Researcher: The target is a purine nucleoside phosphorylase from Pseudomonadota, with this sequence: MICEICWLHLVLTNSLMQKIGMMKMIIIGRSFMLTTKTKPILLQPAWKLPANIRAVISTRNNEFNLATHVNDDPNKVMANRQQLRNFLPSDPFWLQQTHSTRVVKADLSKAVPDADASYTTDKGIVCAVMTADCLPILLTNASGDFVAAIHAGWRGLNNDIIAQTILKLSQFSPNDMLAFIGPAINQECFEIGKEVRESFLATDTAIAPFFIPSINNEKFMADLRGIAEYKLYKSGLLPQNITNPKICTKCNHNWFFSYRENPNTGRMASLIWKE

The starting design is a 94-residue minibinder: DDEDEEEVEEKVAQAVESLKKMIDDVEAGKIGSAYLNVQAKEDLSEIIANRAVKKFKDEYDIEVFPAGIEILRPDEDGKWTVTEAFVGIKIKKK

Computed backbone of the complex, before any changes:
């Protein structure tokens, strides 16, 4: 066990060793570059999963950006994706996320689709979404029959990407499904305009308790993860099968990329697959 | 056991320091409530959170959340093993 002071020294030491390793690689050649790079720190849901289901979430440790569209060095992004790939049974089924409600079956034989959720019943296919404050939602069931990954910002959430994903999985009973709501921005950090709240309430007035007034006039603080939990329940999931650890990306920006903290930030991935 | 208790006390002190800073923001009206996450070995993280919040419970509404996420770190052999868990703390004015 490492105390927080020892943890800070370990982190600083790892950063220095990485810099020294890069200097040695310039002198001695590329083969040592891979042996001196620190591996990423990953997260896993602490939920009761069937033995054949795996799920992981990446962090910002060592600036482990996975997105190709945030003005980061493409060589760094490709190296990061390769390090993640070494943990996985296959390349992630990446999405071109557009804040839509489009849900697709994961198919590695095709070009990266415009979609905000994917699912599969096949072994070895990795469903993946990328976020930096938006909700990543992972789905499976108690029998381990399928996996799904959902990207839900406020638009996709309001337009009900959760229900659209569950409809694609209609052969499976919702009351047997398990959901995990990963690191995302919490209500205390997520200010929105009144028009966003009005849009949600036009869809379902029961969502009203998920908004509180901001100190800024005519603005509100939105509980997106609470709305997601409610929408999962409305779609038939049992409350005890919804895991929502309420980890805030902005409050924990030392662990997570947060767009609201820095608009130029990277992206984490949340990944789930069947073995 | 003595090493676990020493780790707990050090992490409790660090969590208390963080809570004081977050409480300053709540008192200043910058935020209505605040979340802090404590990470430690899974059995210790909840103990640390509960001890850290103890002196603030009389003045603030406090909720401690069981963690639903674990931290995987690579060992020297390159295997990812669970080393820690997150436990959340929410604080707001009464």
């Amino acid at each position: 066990m490492i105390c927080e002071i020892c943890w800070l020294h370990l982190v600083l030491t790892n950063s220095l060793m990485q810099k020294i390793g890069m200097m040695k690689m310039i002198i001695i050649g590329r083969s040592f570059m891979l042996t001196t790079k620190t591996k990423p720190i990953l997260l896993q849901p602490a939920w009761k999963l069937p033995a054949n289901i795996r799920a992981v979430i990446s962090t910002r440790n060592n600036e482990f950006n996975l997105a190709t569209h945030v003005n980061d060095d493409p060589n760094k992004v490709m190296a990061n994706r390769q390090q993640l790939r070494n943990f996985l049974p296959s390349d992630p089924f990446w999405l071109q996320q557009t804040h839509s409600t489009r849900v697709v079956k994961a198919d590695l034989s095709k070009a990266v689709p415009d979609a905000d959720a994917s699912y599969t019943t096949d072994k070895g296919i990795v469903c993946a979404v990328m976020t930096a404050d938006c909700l990543p939602i992972l789905l499976t069931n108690a029998s381990g029959d399928f996996v799904a990954a959902i990207h839900a910002g406020w638009r996709g959430l309001n337009n009900d990407i959760i229900a659209q994903t569950i409809l694609k999985l209609s052969q499976f009973s919702p009351n047997d499904m398990l959901a995990f709501i990963g690191p995302a921005i919490n209500q205390e950090c997520f200010e929105i305009g009144k028009e966003v709240r009005e849009s949600f309430l036009a869809t379902d007035t029961a969502i009203a308790p998920f908004f509180i007034p901001s100190i800024n006039n005519e603005k509100f603080m939105a509980d997106l993860r609470g709305i997601a939990e409610y929408k999962l329940y409305k779609s038939g999931l049992l409350p005890q099968n919804i895991t929502n650890p309420k980890i805030c990306t902005k409050c924990n920006h030392n662990w997570f990329f947060s767009y609201r903290e820095n608009p130029n930030t990277g992206r984490m991935a949340s990944l789930i697959w069947k073995e | 056991d003595d090493e676990d208790e020493e780790e707990v006390e050090e992490k409790v002190a660090q969590a208390v320091e963080s809570l004081k800073k977050m409480i300053d923001d709540v008192e200043a009206g910058k935020i209505g409530s605040a979340y802090l996450n404590v990470q430690a070995k899974e059995d210790l993280s909840e103990i640390i959170a509960n001890r850290a919040v103890k002196k603030f419970k009389d003045e603030y509404d406090i909720e401690v959340f069981p963690a639903g996420i674990e931290i995987l770190r690579p060992d020297e052999d390159g295997k990812w093993t669970v080393t820690e868990a997150f436990v959340g703390i929410k604080i707001k004015k009464k």

Where does it sit?

Modeller: Its third strand pairs with the target's backbone at L42, Q44 and A46, while its side chains reach a hydrophobic patch that includes target L43, I247 and W255. Every structure and outcome here is computed, with nothing measured in a lab.

Researcher: Is the candidate with N37→I, E70→L and K90→N a stronger binder than the starting design?

Modeller: No, it is predicted to be far weaker, with no reliable placement. Binder N37 in strand 1 hydrogen-bonds to target N252, and E70 in strand 3 to target Q44. Hydrocarbon side chains cannot make such bonds, which may explain the loss. Binder K90, in strand 4, has no steady contact to lose.

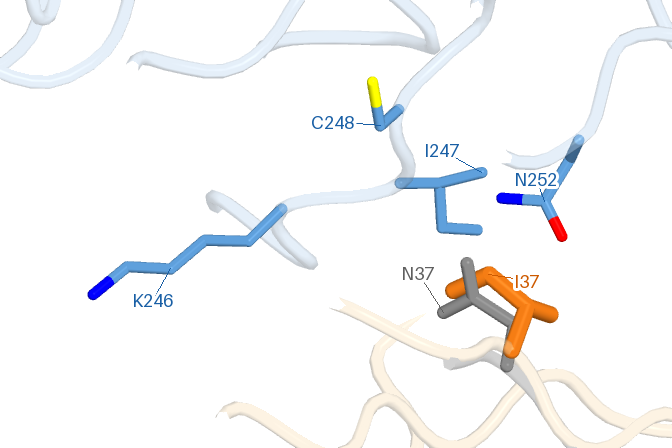
N37→I overlaid on the earlier pose, with the old side chain gray, the new one orange and target K246, I247, C248 and N252 blue. Only one of the repeated predictions is pictured each time, with dashes for its possible hydrogen bonds; the text goes by what most predictions agree on, which may be fewer bonds.

Researcher: How would you classify G68→K, I69→F and E70→K: enhancing, neutral or detrimental?

Modeller: Detrimental to predicted affinity. In strand 3 and the loop before it, F69 adds contacts with target P45 and I57, and K68 with target P245. But K70 keeps only its backbone bond to target Q44, and the binder shifts. The larger ring may fit poorly despite touching more.

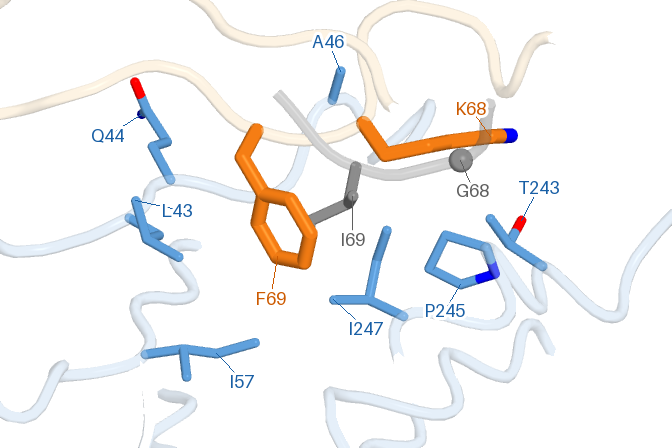
I69→F and G68→K near target L43, A46, I57 and P245.

Researcher: Would E7→V, S33→N and Y35→K raise or lower binding?

Modeller: Lower it sharply, the prediction says, and no trustworthy complex emerges. Binder Y35 in strand 1 lies against target N186, E188 and K246, whereas the binder's helical E7 and loop S33 make little or no contact. Replacing that ring with a positive charge beside target K246 is the likeliest cause.

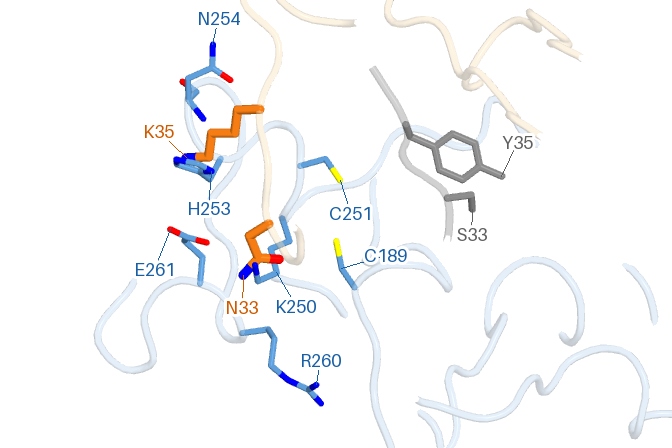
Y35→K and S33→N overlaid on the earlier pose, with target C189, K250, C251 and H253.

Researcher: Might the candidate with K11→H, K30→W and F86→L bind more poorly?

Modeller: Yes, much poorer binding is expected, and its position is uncertain. Binder F86 in strand 4 rests on target I247 and W255, and leucine may be too small to cover them. The other mutations, in helix 1 and a loop, remove little contact but could still contribute.

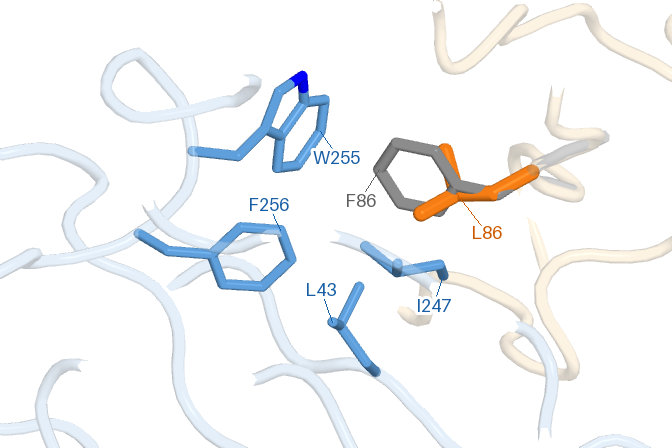
F86→L overlaid on the earlier pose, with target L43, I247, W255 and F256.

Researcher: True or false: Q39→M, L72→F and F86→W weaken binding.

Modeller: True, greatly so in the model. Binder M39 in strand 1 still meets target W255, and W86 additionally reaches target F256. However, position 72 in strand 3 loses its backbone bond to target L42, and binder W80 loses its bond to target P40. The added bulk may pry that end loose.

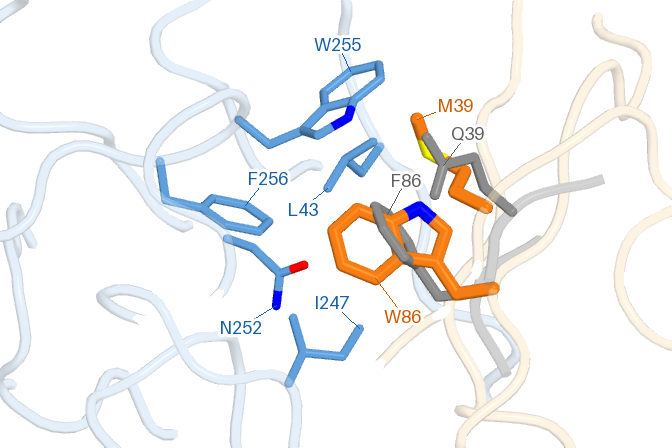
F86→W and Q39→M beside target I247, W255 and F256.

Researcher: Do M22→K, W80→Y and K90→R damage binding?

Modeller: They don't; predicted binding improves, and this candidate becomes the running best. In helix 1, where methionine has no steady partner, K22 forms a salt bridge with target E188. In strand 4, Y80 retains tryptophan's bond to the target's P40 backbone and its contacts with target L42 and F87. Binder I31 gains target Q187 and I212, while R90 stays unengaged. The charge pairing plausibly helps, though no mutation is isolated.

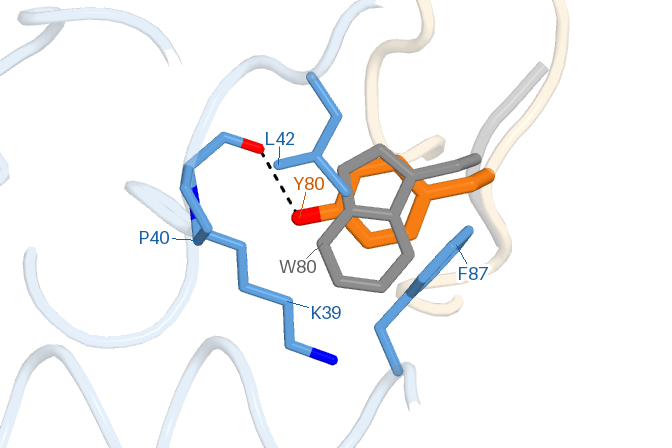
W80→Y among target K39, P40, L42 and F87.

Researcher: Is the candidate with I69→V, R73→G and V82→A stronger than this running best?

Modeller: No, it is modelled as far weaker and docks differently. Binder I69 nestles among target L43, F180, P183 and I247; valine gives that up and bonds to the target's Q44 backbone. Binder G73 leaves target I41, and A82 in strand 4 loses a faint contact. Smaller side chains may no longer hold the strand in register.

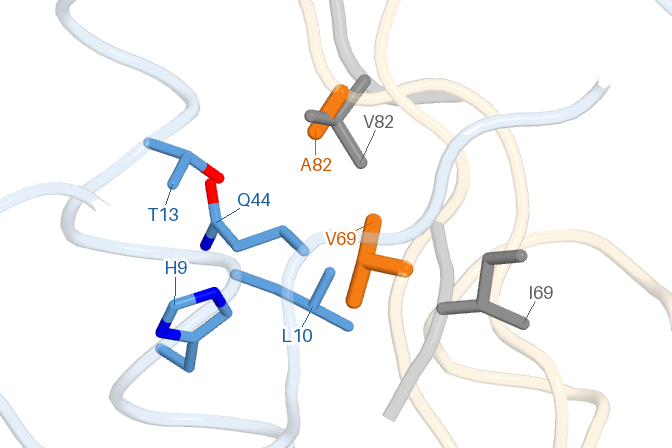
I69→V and V82→A, with the old binder overlaid on the new pose, near target H9, L10, T13 and Q44.

Researcher: Are K30→L, F65→I and R73→F enhancing, neutral or detrimental?

Modeller: Detrimental, by prediction. These positions, in a loop, strand 2 and strand 3, keep their respective target partners I215, K246 and I41. Binder I31 loses target Q187 and I212, but the contacts don't show why.

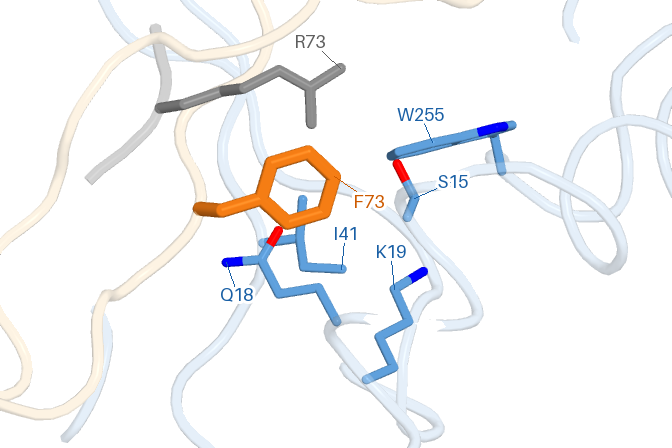
R73→F with target Q18, K19, I41 and W255.

Researcher: Relative to the running best, would S33→V, Q39→H and G68→A raise or lower binding?

Modeller: They are expected to raise it, and all three carry forward. Binder H39 lies against target W255 as glutamine does, and adds a hydrogen bond to it. In the loops, A68 preserves the backbone bond to target A46, and V33 now grazes target E188. Histidine's polar ring may suit the tryptophan, and alanine may stiffen its loop, but their shares can't be separated.

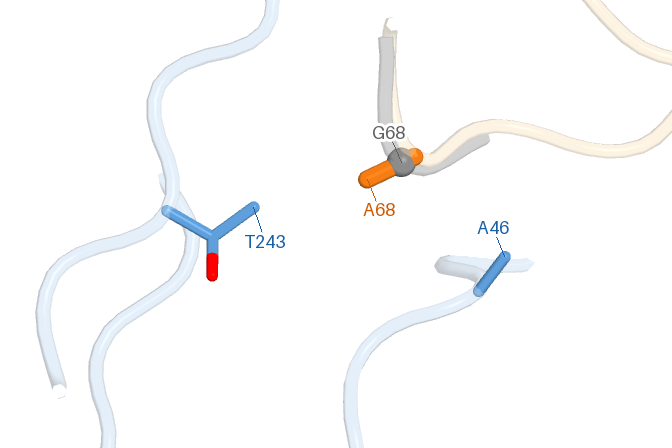
G68→A beside target A46 and T243.

Researcher: Might Y35→K, R73→V and F86→I give poorer binding?

Modeller: Yes, far poorer binding is predicted, without a dependable pose. In the running best, Y35 hydrogen-bonds to target E188 and K246, R73 leans on target I41, and F86 covers target I247 and W255. Losing both rings probably matters, in line with the earlier candidates lacking either.

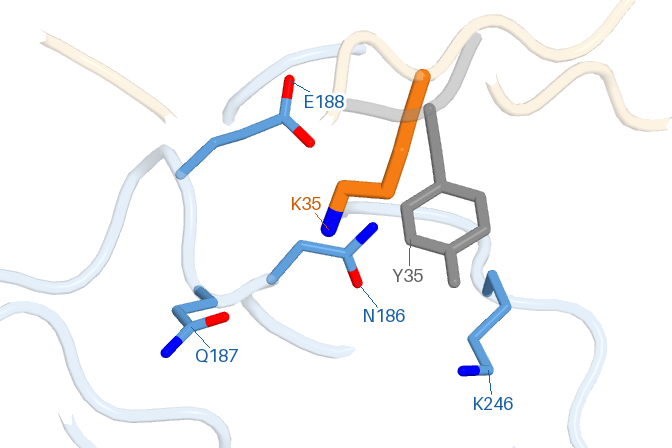
Y35→K overlaid on the earlier pose, with target N186, Q187, E188 and K246.

Researcher: True or false: V33→I, L72→A and Y80→R make a weaker binder.

Modeller: True, much weaker as computed. The binder shifts, and none of the new residues holds a steady contact. That removes L72's grip on target L42 and Q44, and Y80's on target K39, P40, L42 and F87. Alanine is probably too short, and arginine ill suited to a greasy patch beside a lysine.

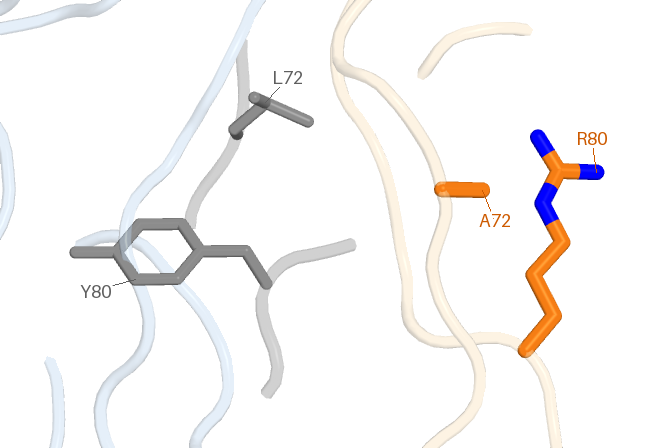
Y80→R and L72→A, with the old binder overlaid on the new pose and no target residue near enough to draw.

Researcher: Assess whether I69→Q, E70→T and G78→E damage binding.

Modeller: They do; modelled binding suffers badly. Binder Q69 abandons the hydrophobic pocket to bond with target Q44, and position 70 slides from target Q44 and A46 to I41 and W255. A new salt bridge from E78 in strand 4 to target K39 doesn't compensate. The pocket presumably disfavors a buried amide.

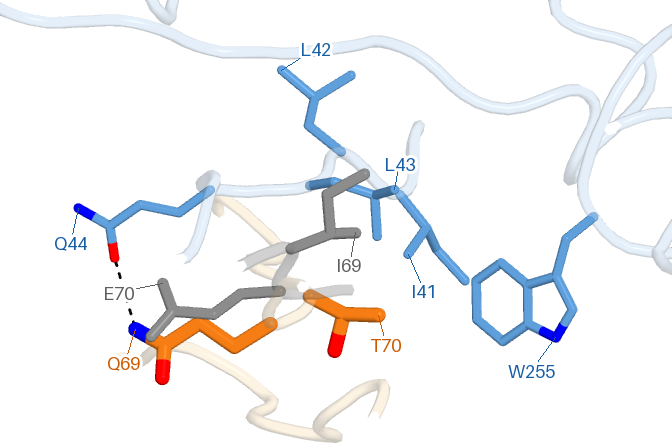
I69→Q and E70→T, with the old binder overlaid on the new pose, near target I41, L43, Q44 and W255.

Researcher: Do V33→G, A34→V and P74→N make a stronger binder?

Modeller: No, a far weaker one is predicted. Binder positions 33 and 34 still just brush target E188, and N74 in strand 3 keeps proline's contact with target K39. Yet the binder moves, breaking K22's salt bridge. Adding glycine and removing proline may loosen the backbone; the local contacts explain little.

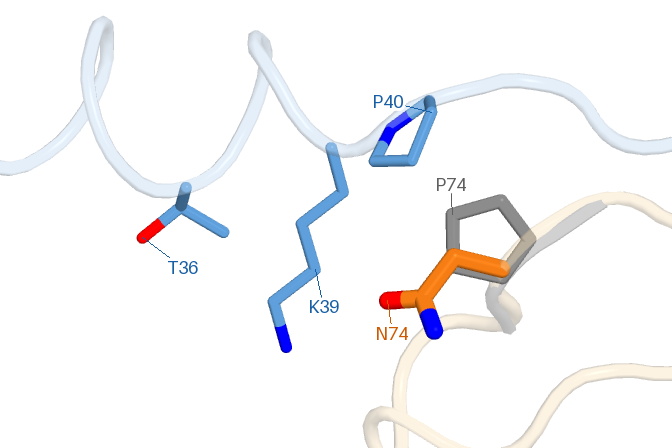
P74→N beside target T36, K39 and P40.

Researcher: How would you classify Y35→W, P74→Q and D75→I?

Modeller: As detrimental to computed affinity. Binder W35 keeps the backbone hydrogen bond with target E188 but loses the bond to target K246, which also parts from binder F65. Binder Q74 still meets target K39, and position 75 remains unengaged. The missing tyrosine hydroxyl may be responsible.

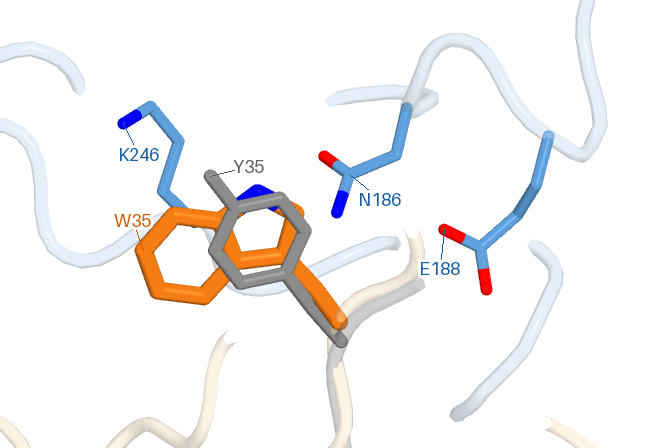
Y35→W with target N186, E188 and K246.

Researcher: Would I69→F, P74→M and Y80→F raise or lower binding?

Modeller: Lower it considerably, according to the model. Binder F69 and M74 touch more of the target, but the pose shifts and K22's salt bridge goes. Binder F80, lacking a hydroxyl, loses the bond to target P40. That loss and crowding at position 69 are both plausible causes.

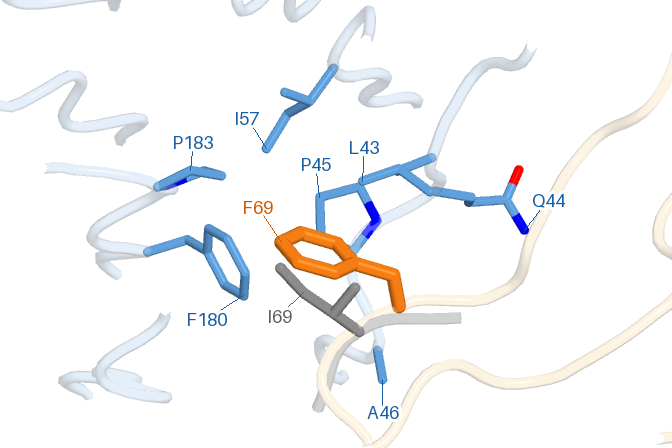
I69→F among target L43, P45, I57, F180 and P183.

Researcher: Might the candidate with K22→A, I69→K and R73→P bind more poorly?

Modeller: Yes, a large drop is expected, with a different docking arrangement. Binder A22 cannot pair with target E188, K69 exchanges the pocket for a backbone bond to target Q44, and P73 meets target F87 instead of I41. Burying a charge is costly and proline can distort a strand, so both may contribute.

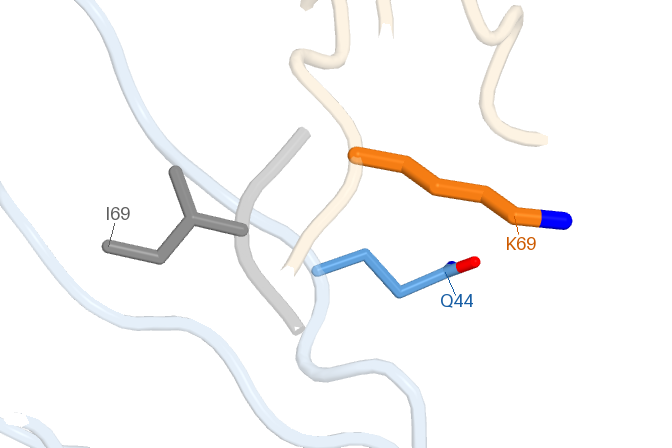
I69→K, with the old binder overlaid on the new pose, beside target Q44.

Researcher: True or false: R73→W, P74→I and V82→A weaken binding.

Modeller: True, predicted binding falls steeply. Binder W73 keeps target I41 and adds target F32, I74 keeps target K39, and A82 still skims target Q44. The binder shifts, but these contacts don't account for the decline.

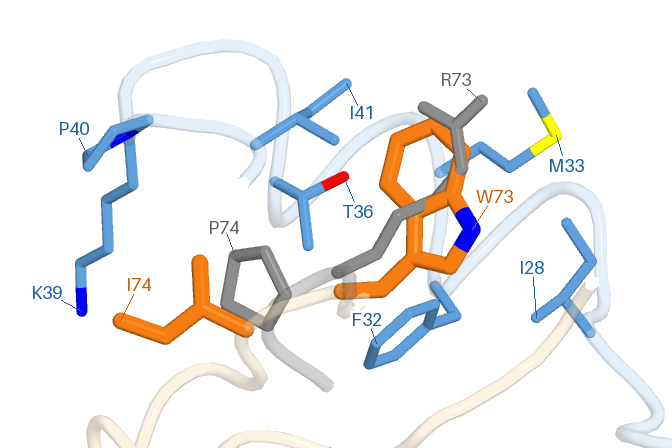
R73→W and P74→I, with the old binder overlaid on the new pose, near target F32, K39, P40 and I41.

Researcher: Which design is best overall?

Modeller: The one combining M22→K, S33→V, Q39→H, G68→A, W80→Y and K90→R. It has a confidently modelled interface and is predicted to bind far better than the start: DDEDEEEVEEKVAQAVESLKKKIDDVEAGKIGVAYLNVHAKEDLSEIIANRAVKKFKDEYDIEVFPAAIEILRPDEDGKYTVTEAFVGIRIKKK

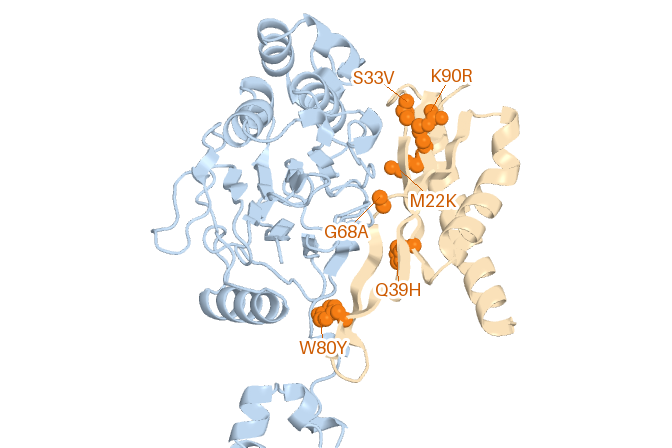
The whole final complex, with the target pale blue, the binder pale orange and side chains that differ from the start as orange spheres.

Researcher: What does this target want from a binder?

Modeller: The predictions favor backbone pairing from binder positions 68, 70 and 72 to target A46, Q44 and L42. Around that, they favor closely fitted hydrophobic side chains: isoleucine at 69 in the target's L43 and F180 pocket, leucine at 72 on target L42, and I71 and F86 against target W255.

At the rim, they favor polar partners: binder K22 for target E188, Y35 for target K246, N37 for target N252, H39 for target W255, and E70 for target Q44. Binder position 80 appears to need a ring that can donate a hydrogen bond to the target's P40 backbone, as tyrosine and tryptophan can.

Because the mutations come in groups, each preference is an inference. On that basis, the predictions argue against making binder position 69 polar, larger or smaller, resizing 72 or 86, putting lysine at 35, or replacing R73 or P74. Extra contacts seem to be worth little when they displace the paired strand.